User: The target is a MarR family winged helix-turn-helix transcriptional regulator from uncultured Faecalibaculum sp., possibly one domain of it.
Target sequence: MLSERSTIKSENTVEVIREFNRMYLPAMDLLNSRYLDSSLSNAETRVLYELHERKCCTQSQIVSGLHLDKSYASRILHRFGKEGLFVAEPSETDRRVQLLRLTEKGRKTAEALIELTNRRIREQIQGLTNTQQIRLQQAMTDIMQILGKEK
Starting binder, a minibinder of 80 residues: GVSPEALEEFEEAMDREWDADFLDFMAFIAERHAGAGGGDGDDDDDDDDDDDDDLFLYWIEKNQQRRAAALEEFLERELQ

The predicted pose of the binder on its target:
């Protein structure tokens, strides 16, 4: 029956994804307590990136997008607020909603971390041919299209 | 039992309340250091960090307790 072959294909997909994760997570320095030798933890870096990428967002959007504990995210944002990295502004569509937005200092901090990340990525793709880079771009785009539709 | 949809709506409401309370707390901290009209606060961060951290830990504890109590009340209503 075709269901048994479908089950076998699903188990192969699971194994490939697991093997990808085992290679990719350490390569991107996602398992260390300090991200790329910065003063920030991995979680703090991800929160700062989320603020930068979204332009403005609520604390709950950050928590949901990153699967963080609410109290832990609040502690990170408390630190960032004390350091002057963001401000709160009312939403234009619902003034009861307050949106977080990076200050100039926050933007510069995020951009420095982005450059560290970009440097790590350049090191990983160093030596790939142009054809290999194009194939990699397509593969990563396909992954995001296939998996990024799930909540 | 409690429907998944009702629980999700409850959690979203609690998240909005938490978000609003957090920003009120952050505004309170900012006003505590800046006086009227100050927006930066960057020259005061070093001296008051321990006090602000203590206030934040207290705020966290109170909001965790409030959320837990609200969940208990919600569950009692939904099971009745």
């Amino acid at each position: 029956m075709l269901s048994e072959r479908s089950t076998i294909k699903s188990e192969n997909t699971v194994e490939v994804i697991r093997e990808f994760n085992r290679m990719y997570l350490p390569a991107m320095d996602l398992l260390n307590s300090r991200y790329l030798d910065s003063s920030l933890s991995n979680a703090e870096t991800r929160v700062l990136y989320e603020l930068h990428e979204r332009k403005c967002c609520t604390q709950s959007q950050i928590v949901s997008g990153l699967h963080l504990d609410k109290s832990y995210a609040s502690r990170i944002l408390h630190r960032f607020g004390k350091e002057g990295l963001f401000v709160a502004e009312p939403s234009e569509t619902d003034r009861r909603v307050q949106l977080l937005r990076l200050t100039e200092k926050g933007r510069k901090t995020a951009e420095a971390l982005i450059e560290l990340t970009n440097r790590r990525i350049r090191e990983q793709i160093q030596g790939l041919t142009n054809t290999q880079q194009i194939r990699l771009q397509q593969a990563m785009t396909d992954i995001m299209q296939i998996l990024g539709k799930e909540k | 039992g409690v429907s998944p949809e009702a629980l999700e709506e409850f959690e979203e409401a609690m998240d909005r309340e938490w978000d609003a309370d957090f920003l009120d707390f952050m505004a309170f901290i900012a006003e505590r250091h800046a006086g009227a009209g100050g927006g930066d606060g960057d020259d005061d961060d070093d001296d008051d960090d321990d006090d602000d951290d203590d206030l934040f830990l207290y705020w966290i504890e109170k909001n965790q307790q409030r959320r837990a109590a609200a969940l208990e009340e919600f569950l009692e209503r939904e099971l009745q």
Everything said here about structure and binding is inferred by computation; none of it has been observed in an experiment. Round 1 makes two changes in the binder's first helix, W18Y and D19S. I would like to ask, if you don't mind, whether they are bad news for the binding of the binder.

Reply: Yes, the prediction is bad news, by a plain margin, so the starting design remains the running best. W18 and D19 are neighbors on helix 1. Y18 keeps an aromatic ring but a smaller one, and S19 gives up a negative charge. Neither the start nor the variant has a modelled placement reliable enough to read contacts from, so the cause stays open.

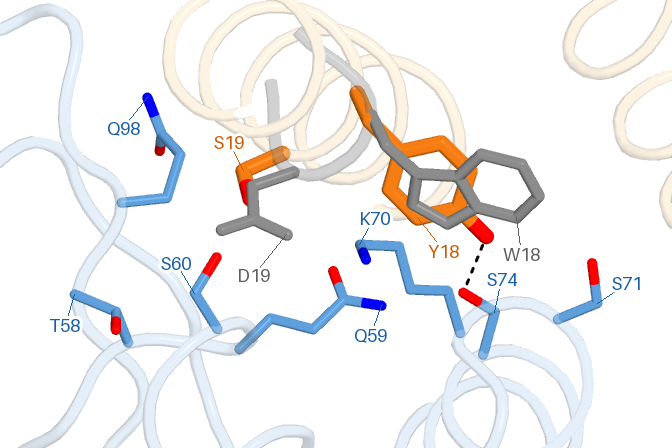
Close-up of W18Y and D19S near target residues T58, Q59, S60, K70, S71, S74 and Q98, with the old side chains gray, the new ones orange and the target blue. Here and below, any dashes link polar atoms that lie close in one sampled model; the text follows the consensus of the predictions, so the two can differ.

User: Round 2 goes back to the starting design and makes D19Q and F22V in helix 1, plus F56N in helix 2. Claim: this variant and the running best bind the target about equally. True or false?

Reply: False; the variant is predicted to bind worse, and the start is kept. Q19 is polar but uncharged, V22 is smaller than phenylalanine and has no ring, and N56 puts a polar group where an aromatic one was. Again there is no dependable interface on either side of the comparison, so the loss can't be pinned on any one of the three.

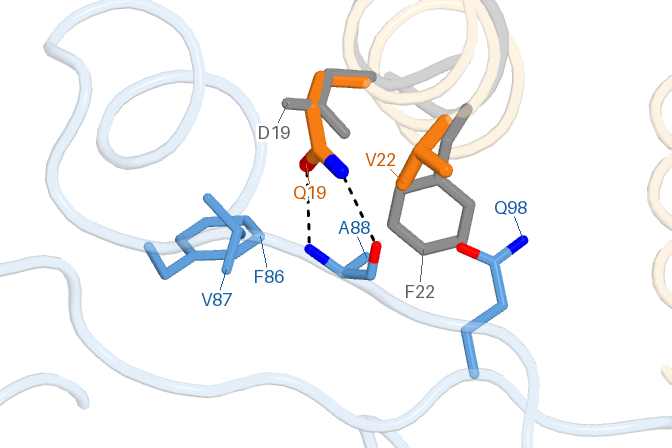
Close-up of D19Q and F22V near target residues F86, V87, A88 and Q98, with the old binder laid onto the new pose.

User: Round 3 pairs L23Y in helix 1 with F56D in helix 2. What happens to binding of the target when the binder carries both?

Reply: Binding probably deteriorates, and the running best is unchanged. Y23 is bulkier than leucine and brings a hydroxyl; D56 swaps a large nonpolar ring for a negative charge. The model places neither version firmly against the target, so there are no contacts to say which change matters more.

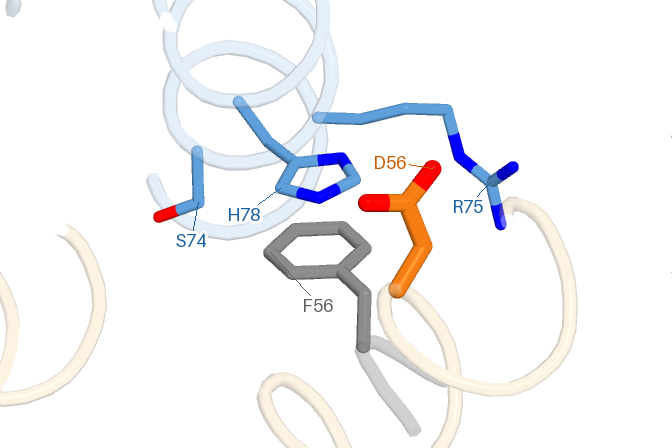
Close-up of F56D near target residues S74, R75 and H78.

User: Round 4 keeps F56D but combines it with D19H instead, again on the starting design. Assuming this variant were built, would it beat the running best at binding the target?

Reply: Probably not; it is expected to fall short, and the start stays in place. H19 replaces an acid with a ring that is at most weakly basic, while D56 is the same swap as in round 3. Two pairs sharing F56D have now been predicted to lose, which is suggestive, but each had a partner change, and the contacts remain unresolved.

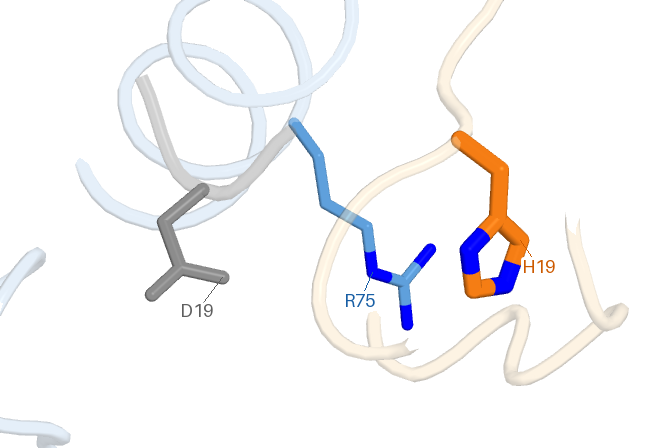
Close-up of D19H near target residue R75, with the old binder laid onto the new pose.

User: Round 5 makes L23N in helix 1 and Q64T in helix 2. Should I expect the pair to leave binding to the target intact, or change it?

Reply: Leave it intact, according to the prediction: the two designs come out about level. With no gain, the pair is not carried forward, and L23 and Q64 remain. Some contacts can now be read. N23 lies against the target's Q98, a polar side chain meeting another, and T64 just grazes the target's S71. The start offers no reliable contacts for comparison, so why the two tie is unclear.

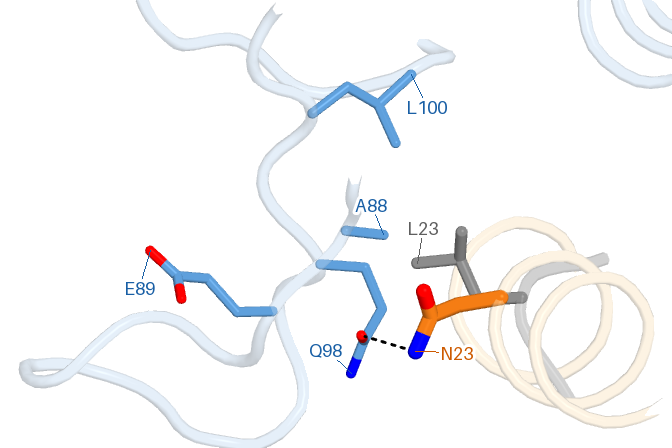
Close-up of L23N near target residues A88, E89, Q98 and L100.

User: Round 6 tries a different residue at position 23, L23V, together with I29S further along helix 1. I would like to ask, if you don't mind, whether that is bad news for the binding of the binder.

Reply: No, it's good news: the variant is predicted to bind better and becomes the running best. V23 sits against the target's A88 and Q98, where N23 met only Q98. A small nonpolar side chain plausibly suits A88. S29 has no lasting contact with the target, so its share of the gain can't be told.

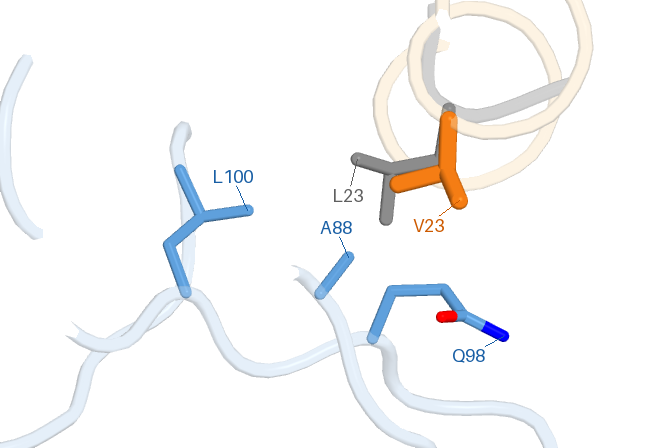
Close-up of L23V near target residues A88, Q98 and L100.

User: With V23 and S29 in place, round 7 makes M26E in helix 1 and L57M and Q64N in helix 2. Claim: this variant and the running best bind the target about equally. True or false?

Reply: False; the variant is predicted to bind far worse, and it is dropped. In the running best, M26 lies against the target's H78 and G81, L57 makes slight contact with R75, and Q64 hydrogen-bonds to S71. In the variant, none of these has a reliable placement. E26 trades a nonpolar side chain for a charged one, a likely contributor, but the three changes came together.

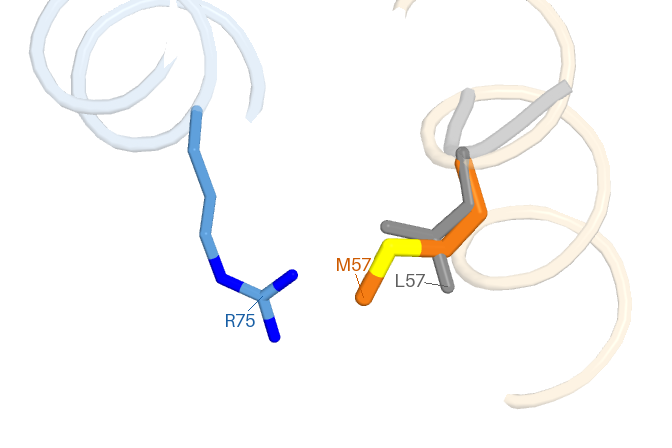
Close-up of L57M near target residue R75, with the variant laid onto the earlier design's pose.

User: Round 8 changes two helix 2 residues, D53M and I60F. What happens to binding of the target when the binder carries them?

Reply: Binding probably improves, and this is the new running best. The price is visible: D53's salt bridge with the target's K82 goes, as do those from D15 and D19 to K70. In return, F60 covers K70 as well as S71, where I60 reached only S71. M53 just touches R75, W18 moves onto Q59 and V63, and R16 lies along V97. The larger aromatic surface at 60 may help, though D53M shares the credit.

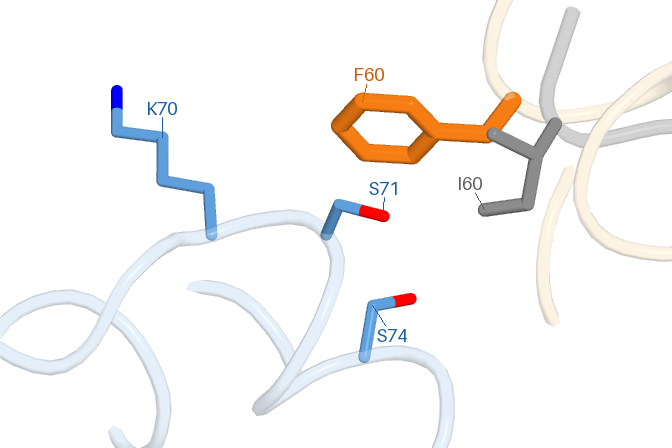
Close-up of I60F near target residues K70, S71 and S74.

User: Round 9 makes D15T in helix 1 with F56Q and F60Q in helix 2. Assuming this variant were built, would it beat the running best at binding the target?

Reply: Probably not; it is expected to fall far short, and F60 and the rest are retained. Before the change, D15 rests on the target's S60, F56 on S74, R75 and H78, and F60 on K70 and S71. Afterward the predicted interface is no longer dependable. Two aromatic rings giving way to polar glutamines probably costs nonpolar contact, but the model can't divide the blame among the three.

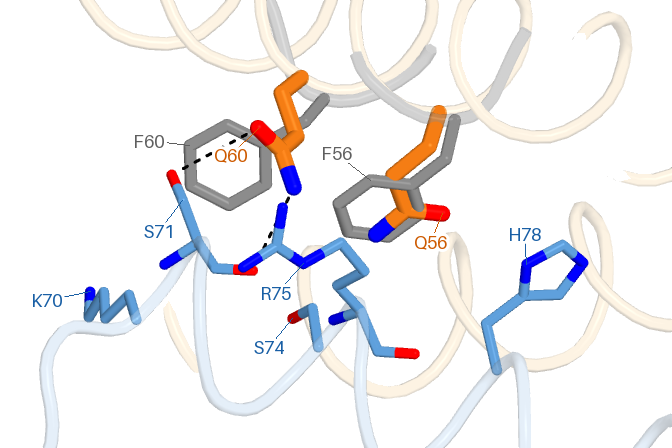
Close-up of F56Q and F60Q near target residues K70, S71, S74, R75 and H78.

User: Round 10 makes R16I and V23H, both in helix 1. Should I expect them to leave binding to the target intact, or change it?

Reply: Change it, for the worse, and by a large predicted margin; the running best holds. R16 lies along the target's R96 and V97, although its charge matches that of R96. V23 covers A88 and Q98. Both sets of contacts lose their reliable placement. H23 is larger and more polar than valine, which may suit A88 less well, but I16 came with it.

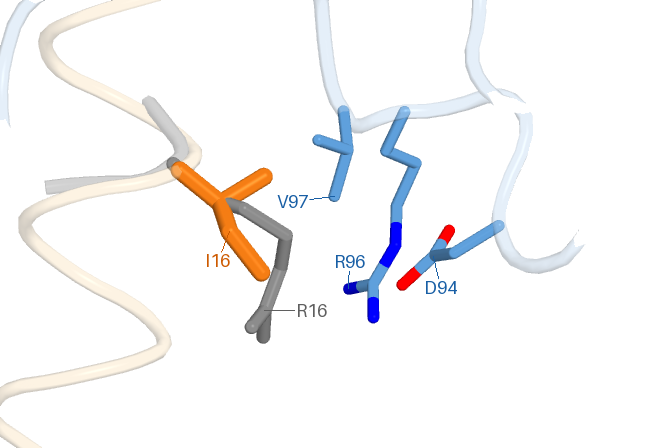
Close-up of R16I near target residues D94, R96 and V97.

User: Round 11 makes three helix 1 changes, A13E, M26L and A30I. I would like to ask, if you don't mind, whether they are bad news for the binding of the binder.

Reply: No, the prediction is good news, and the variant becomes the running best. A13 had no steady contact; E13 forms a salt bridge with the target's R96, acid to base. L26 now covers H78, G81, K82 and F86, where M26 reached G81 and F86. I30 adds contact with K82, where A30 had none. R16 lets go of V97 but stays near R96. All three sites gain contacts, so none can be singled out.

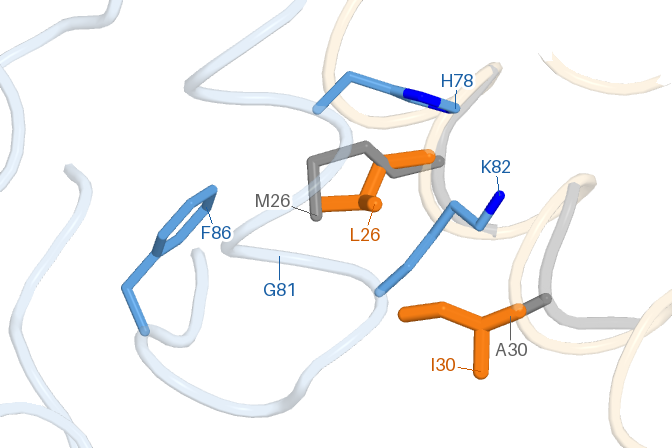
Close-up of M26L and A30I near target residues H78, G81, K82 and F86.

User: Round 12 makes E17I in helix 1, D45E in the loop between the helices and Q64E in helix 2. Claim: this variant and the running best bind the target about equally. True or false?

Reply: False; the variant is predicted to bind far worse, and it is set aside. None of the three positions has a steady target contact before or after. The differences are elsewhere: W18 leaves S60 and V63 for K70, L26 loses K82, and S29 gains H78. Those shifts don't plainly account for so large a drop, and the reason remains unknown.

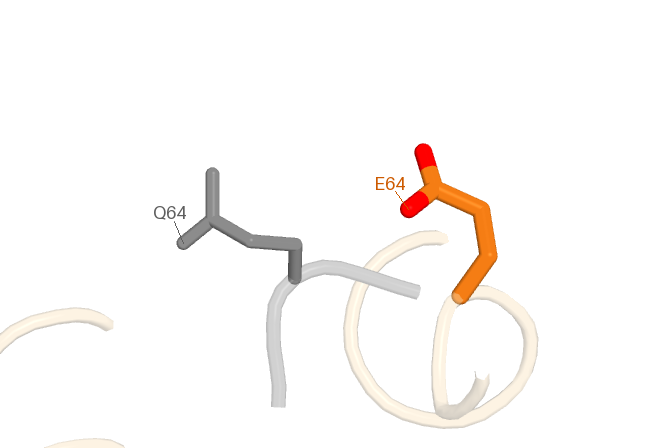
Close-up of Q64E, with the old binder laid onto the new pose and no target residue close enough to be drawn.

User: Round 13 makes D19Y, F22L and L26H along helix 1. What happens to binding of the target when the binder carries all three?

Reply: Binding probably deteriorates sharply, so the running best stands. There, D19 hydrogen-bonds to the target's T58, Q59 and S60, F22 nestles among Q59, L77, H78 and F86, and L26 covers H78, G81, K82 and F86. The variant has no trustworthy version of these contacts. Losing the acid at 19 and the nonpolar side chain at 26 may both hurt, but they can't be separated.

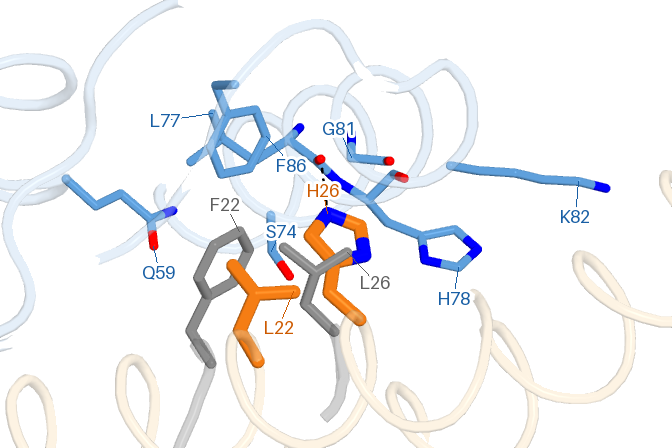
Close-up of F22L and L26H near target residues Q59, S74, L77, H78, G81, K82 and F86.

User: Round 14 makes F25M in helix 1 and F60Y in helix 2. Assuming this variant were built, would it beat the running best at binding the target?

Reply: Probably not; it is expected to fall short by a plain margin, and both phenylalanines stay. F25 lies against the target's H78, while M25 only grazes it. F60 covers K70 and S71, while Y60 keeps only S71. D52 picks up K82, but D19 loses its hydrogen bond to T58. Thinner contact at both changed sites fits the result, with the split between them unknown.

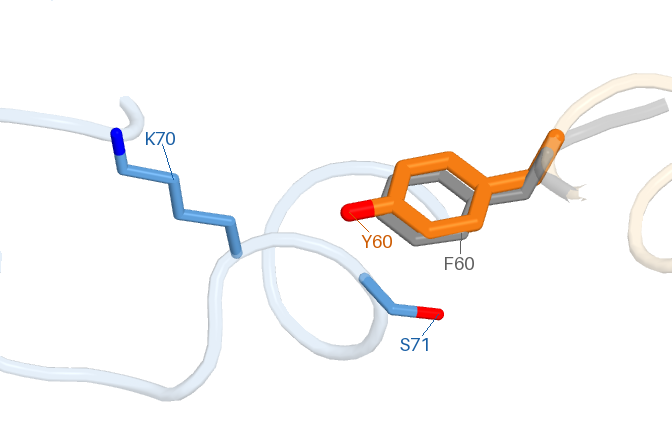
Close-up of F60Y near target residues K70 and S71.

User: Round 15 makes R16D, F22A and I30W, all in helix 1. Should I expect them to leave binding to the target intact, or change it?

Reply: Change it, for the worse, by a large predicted margin; nothing is carried forward. R16 sits beside the like-charged R96, so D16 might look attractive on charge alone, yet the combination fails in the model. F22 touches Q59, L77, H78 and F86, and alanine is far too small to fill that space. That is a likely part of the loss, though I30, which rests on K82, was changed too.

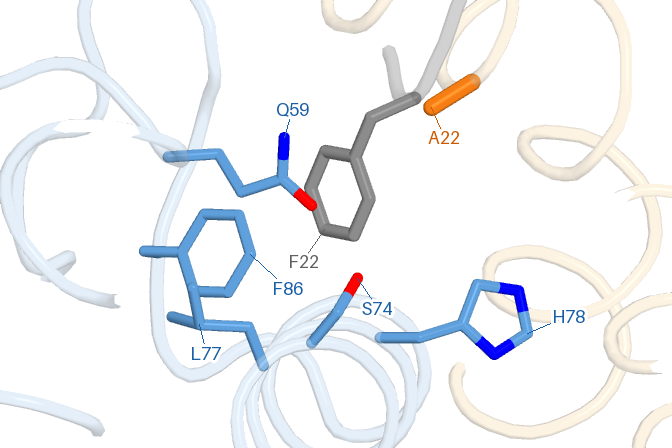
Close-up of F22A near target residues Q59, S74, L77, H78 and F86, with the variant laid onto the earlier design's pose.

User: Round 16 makes F22E and F25W in helix 1 and F60L in helix 2. I would like to ask, if you don't mind, whether that is bad news for the binding of the binder.

Reply: Yes, very bad news by prediction, and the running best is untouched. The contacts of F22 with Q59, L77, H78 and F86, of F25 with H78, and of F60 with K70 and S71 all lose their reliable placement. E22 puts a charge beside the target's nonpolar L77 and F86, a probable cost. W25 and L60 can't be judged on their own here.

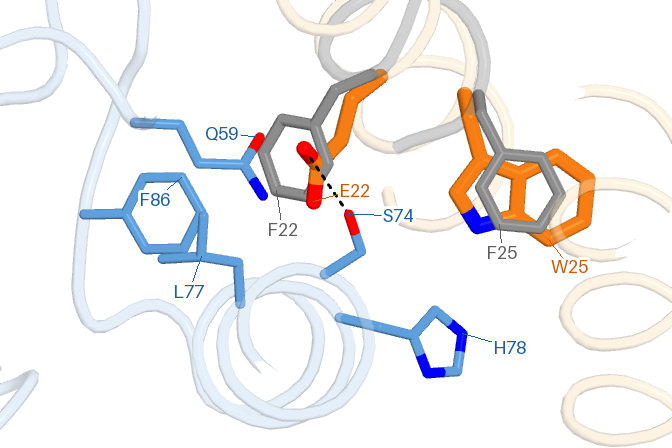
Close-up of F22E and F25W near target residues Q59, S74, L77, H78 and F86.

User: Round 17 makes A20H in helix 1 and F56L in helix 2. Claim: this variant and the running best bind the target about equally. True or false?

Reply: False; the variant is predicted to bind far worse, and A20 and F56 remain. H20 actually makes fuller contact with the target's Q98 than A20 did. L56 still meets R75 and H78 but loses S74, which fits its smaller, ringless side chain. Elsewhere, D19 loses T58, F22 loses F86 and L26 loses K82. Which change sets off those losses is unresolved.

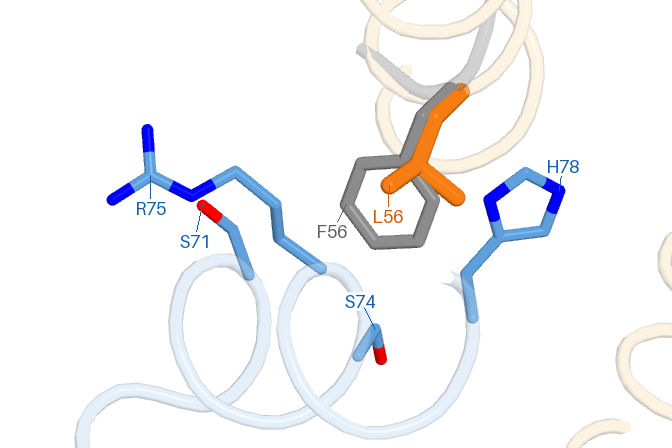
Close-up of F56L near target residues S71, S74, R75 and H78.

User: Round 18 makes D19G and V23L in helix 1, the second restoring the starting residue. What happens to binding of the target when the binder carries both?

Reply: Binding probably deteriorates, and by a lot; D19 and V23 are kept. D19 hydrogen-bonds to T58, Q59 and S60, and glycine has no side chain to do that. V23 rests on A88 and Q98, and leucine is a little larger. No dependable contacts survive at either site. The missing acid is a likely factor, but V23L isn't cleared.

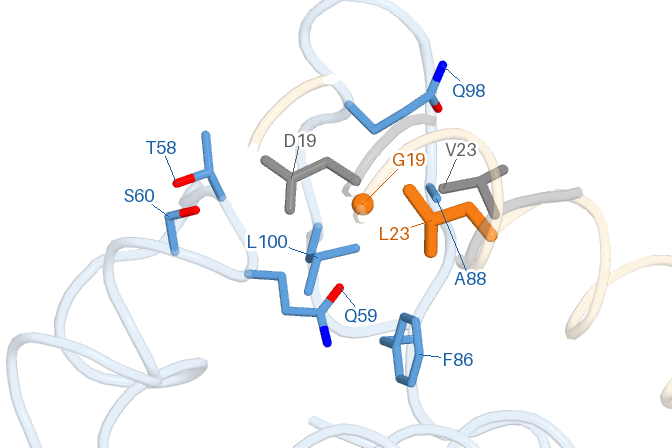
Close-up of D19G and V23L near target residues T58, Q59, S60, F86, A88, Q98 and L100.

User: Round 19 makes H33D near the end of helix 1, with D54R and Y58R in helix 2. Assuming this variant were built, would it beat the running best at binding the target?

Reply: Most likely, yes; it is predicted to bind better and becomes the running best. H33 had no steady contact, whereas D33 forms a salt bridge with the target's K82, acid to base. R54 and R58 touch nothing steadily, as was true of D54 and Y58. The new salt bridge is the only visible reason, but an indirect effect of the arginines can't be excluded.

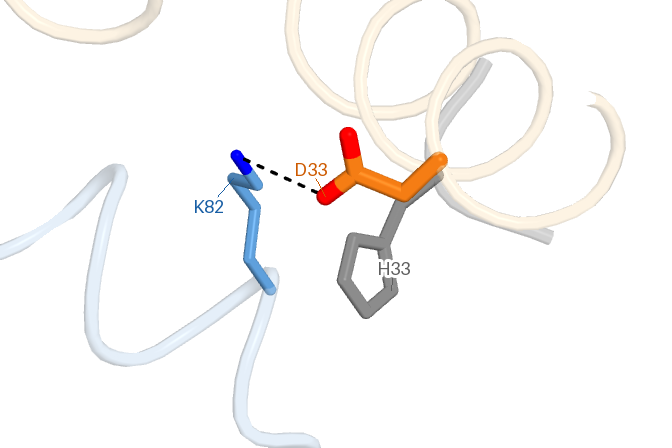
Close-up of H33D near target residue K82.

User: Which design is best overall, and how does it differ from the start?

Reply: The round 19 variant is the overall best, predicted to bind far better than the start. It carries A13E, L23V, M26L, I29S, A30I, H33D, D53M, D54R, Y58R and I60F.
Final binder: GVSPEALEEFEEEMDREWDADFVDFLAFSIERDAGAGGGDGDDDDDDDDDDDMRLFLRWFEKNQQRRAAALEEFLERELQ

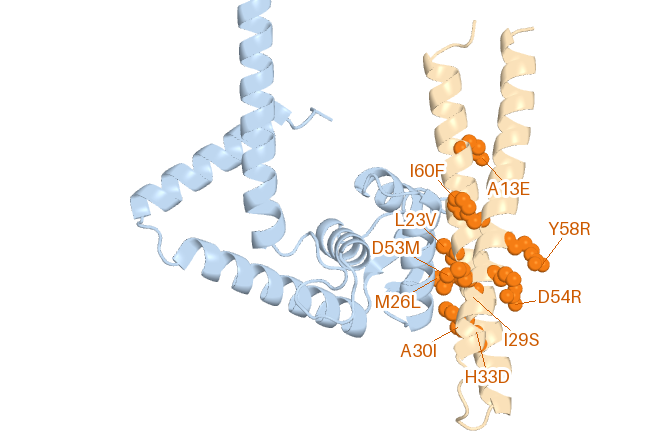
The whole final complex, with the target pale blue, the binder pale orange and the side chains that differ from the start shown as orange spheres.

User: So what does this target want from a binder?

Reply: The predictions favor a nonpolar core with acids around it. In the core, F22 sits among the target's Q59, L77, H78 and F86, and L26 covers H78, G81, K82 and F86. F25 adds to H78, F56 spans S74, R75 and H78, and F60 covers K70 and S71. Keep phenylalanine at 22, 25, 56 and 60: every replacement tried there lost, though always alongside other changes. At 26, leucine is favored, while glutamate and histidine appeared only in losing sets. At 23, small, nonpolar valine is the best supported choice against A88 and Q98.

Around that core, the target's basic residues welcome acids: E13 pairs with R96, and D33 and D52 with K82. D19 hydrogen-bonds to T58, Q59 and S60, and no set that replaced it came out ahead. Keep W18 too, against Q59, S60 and V63, though its only replacement, tyrosine, was tried together with D19S.

Avoid putting polar or charged side chains into the core, or shrinking its rings. Don't rely on charge alone: R16 stays beside R96 in the best design, and the set containing R16D fell far behind. And be careful even where nothing touches the target, since round 12 was predicted to lose badly without a clear reason.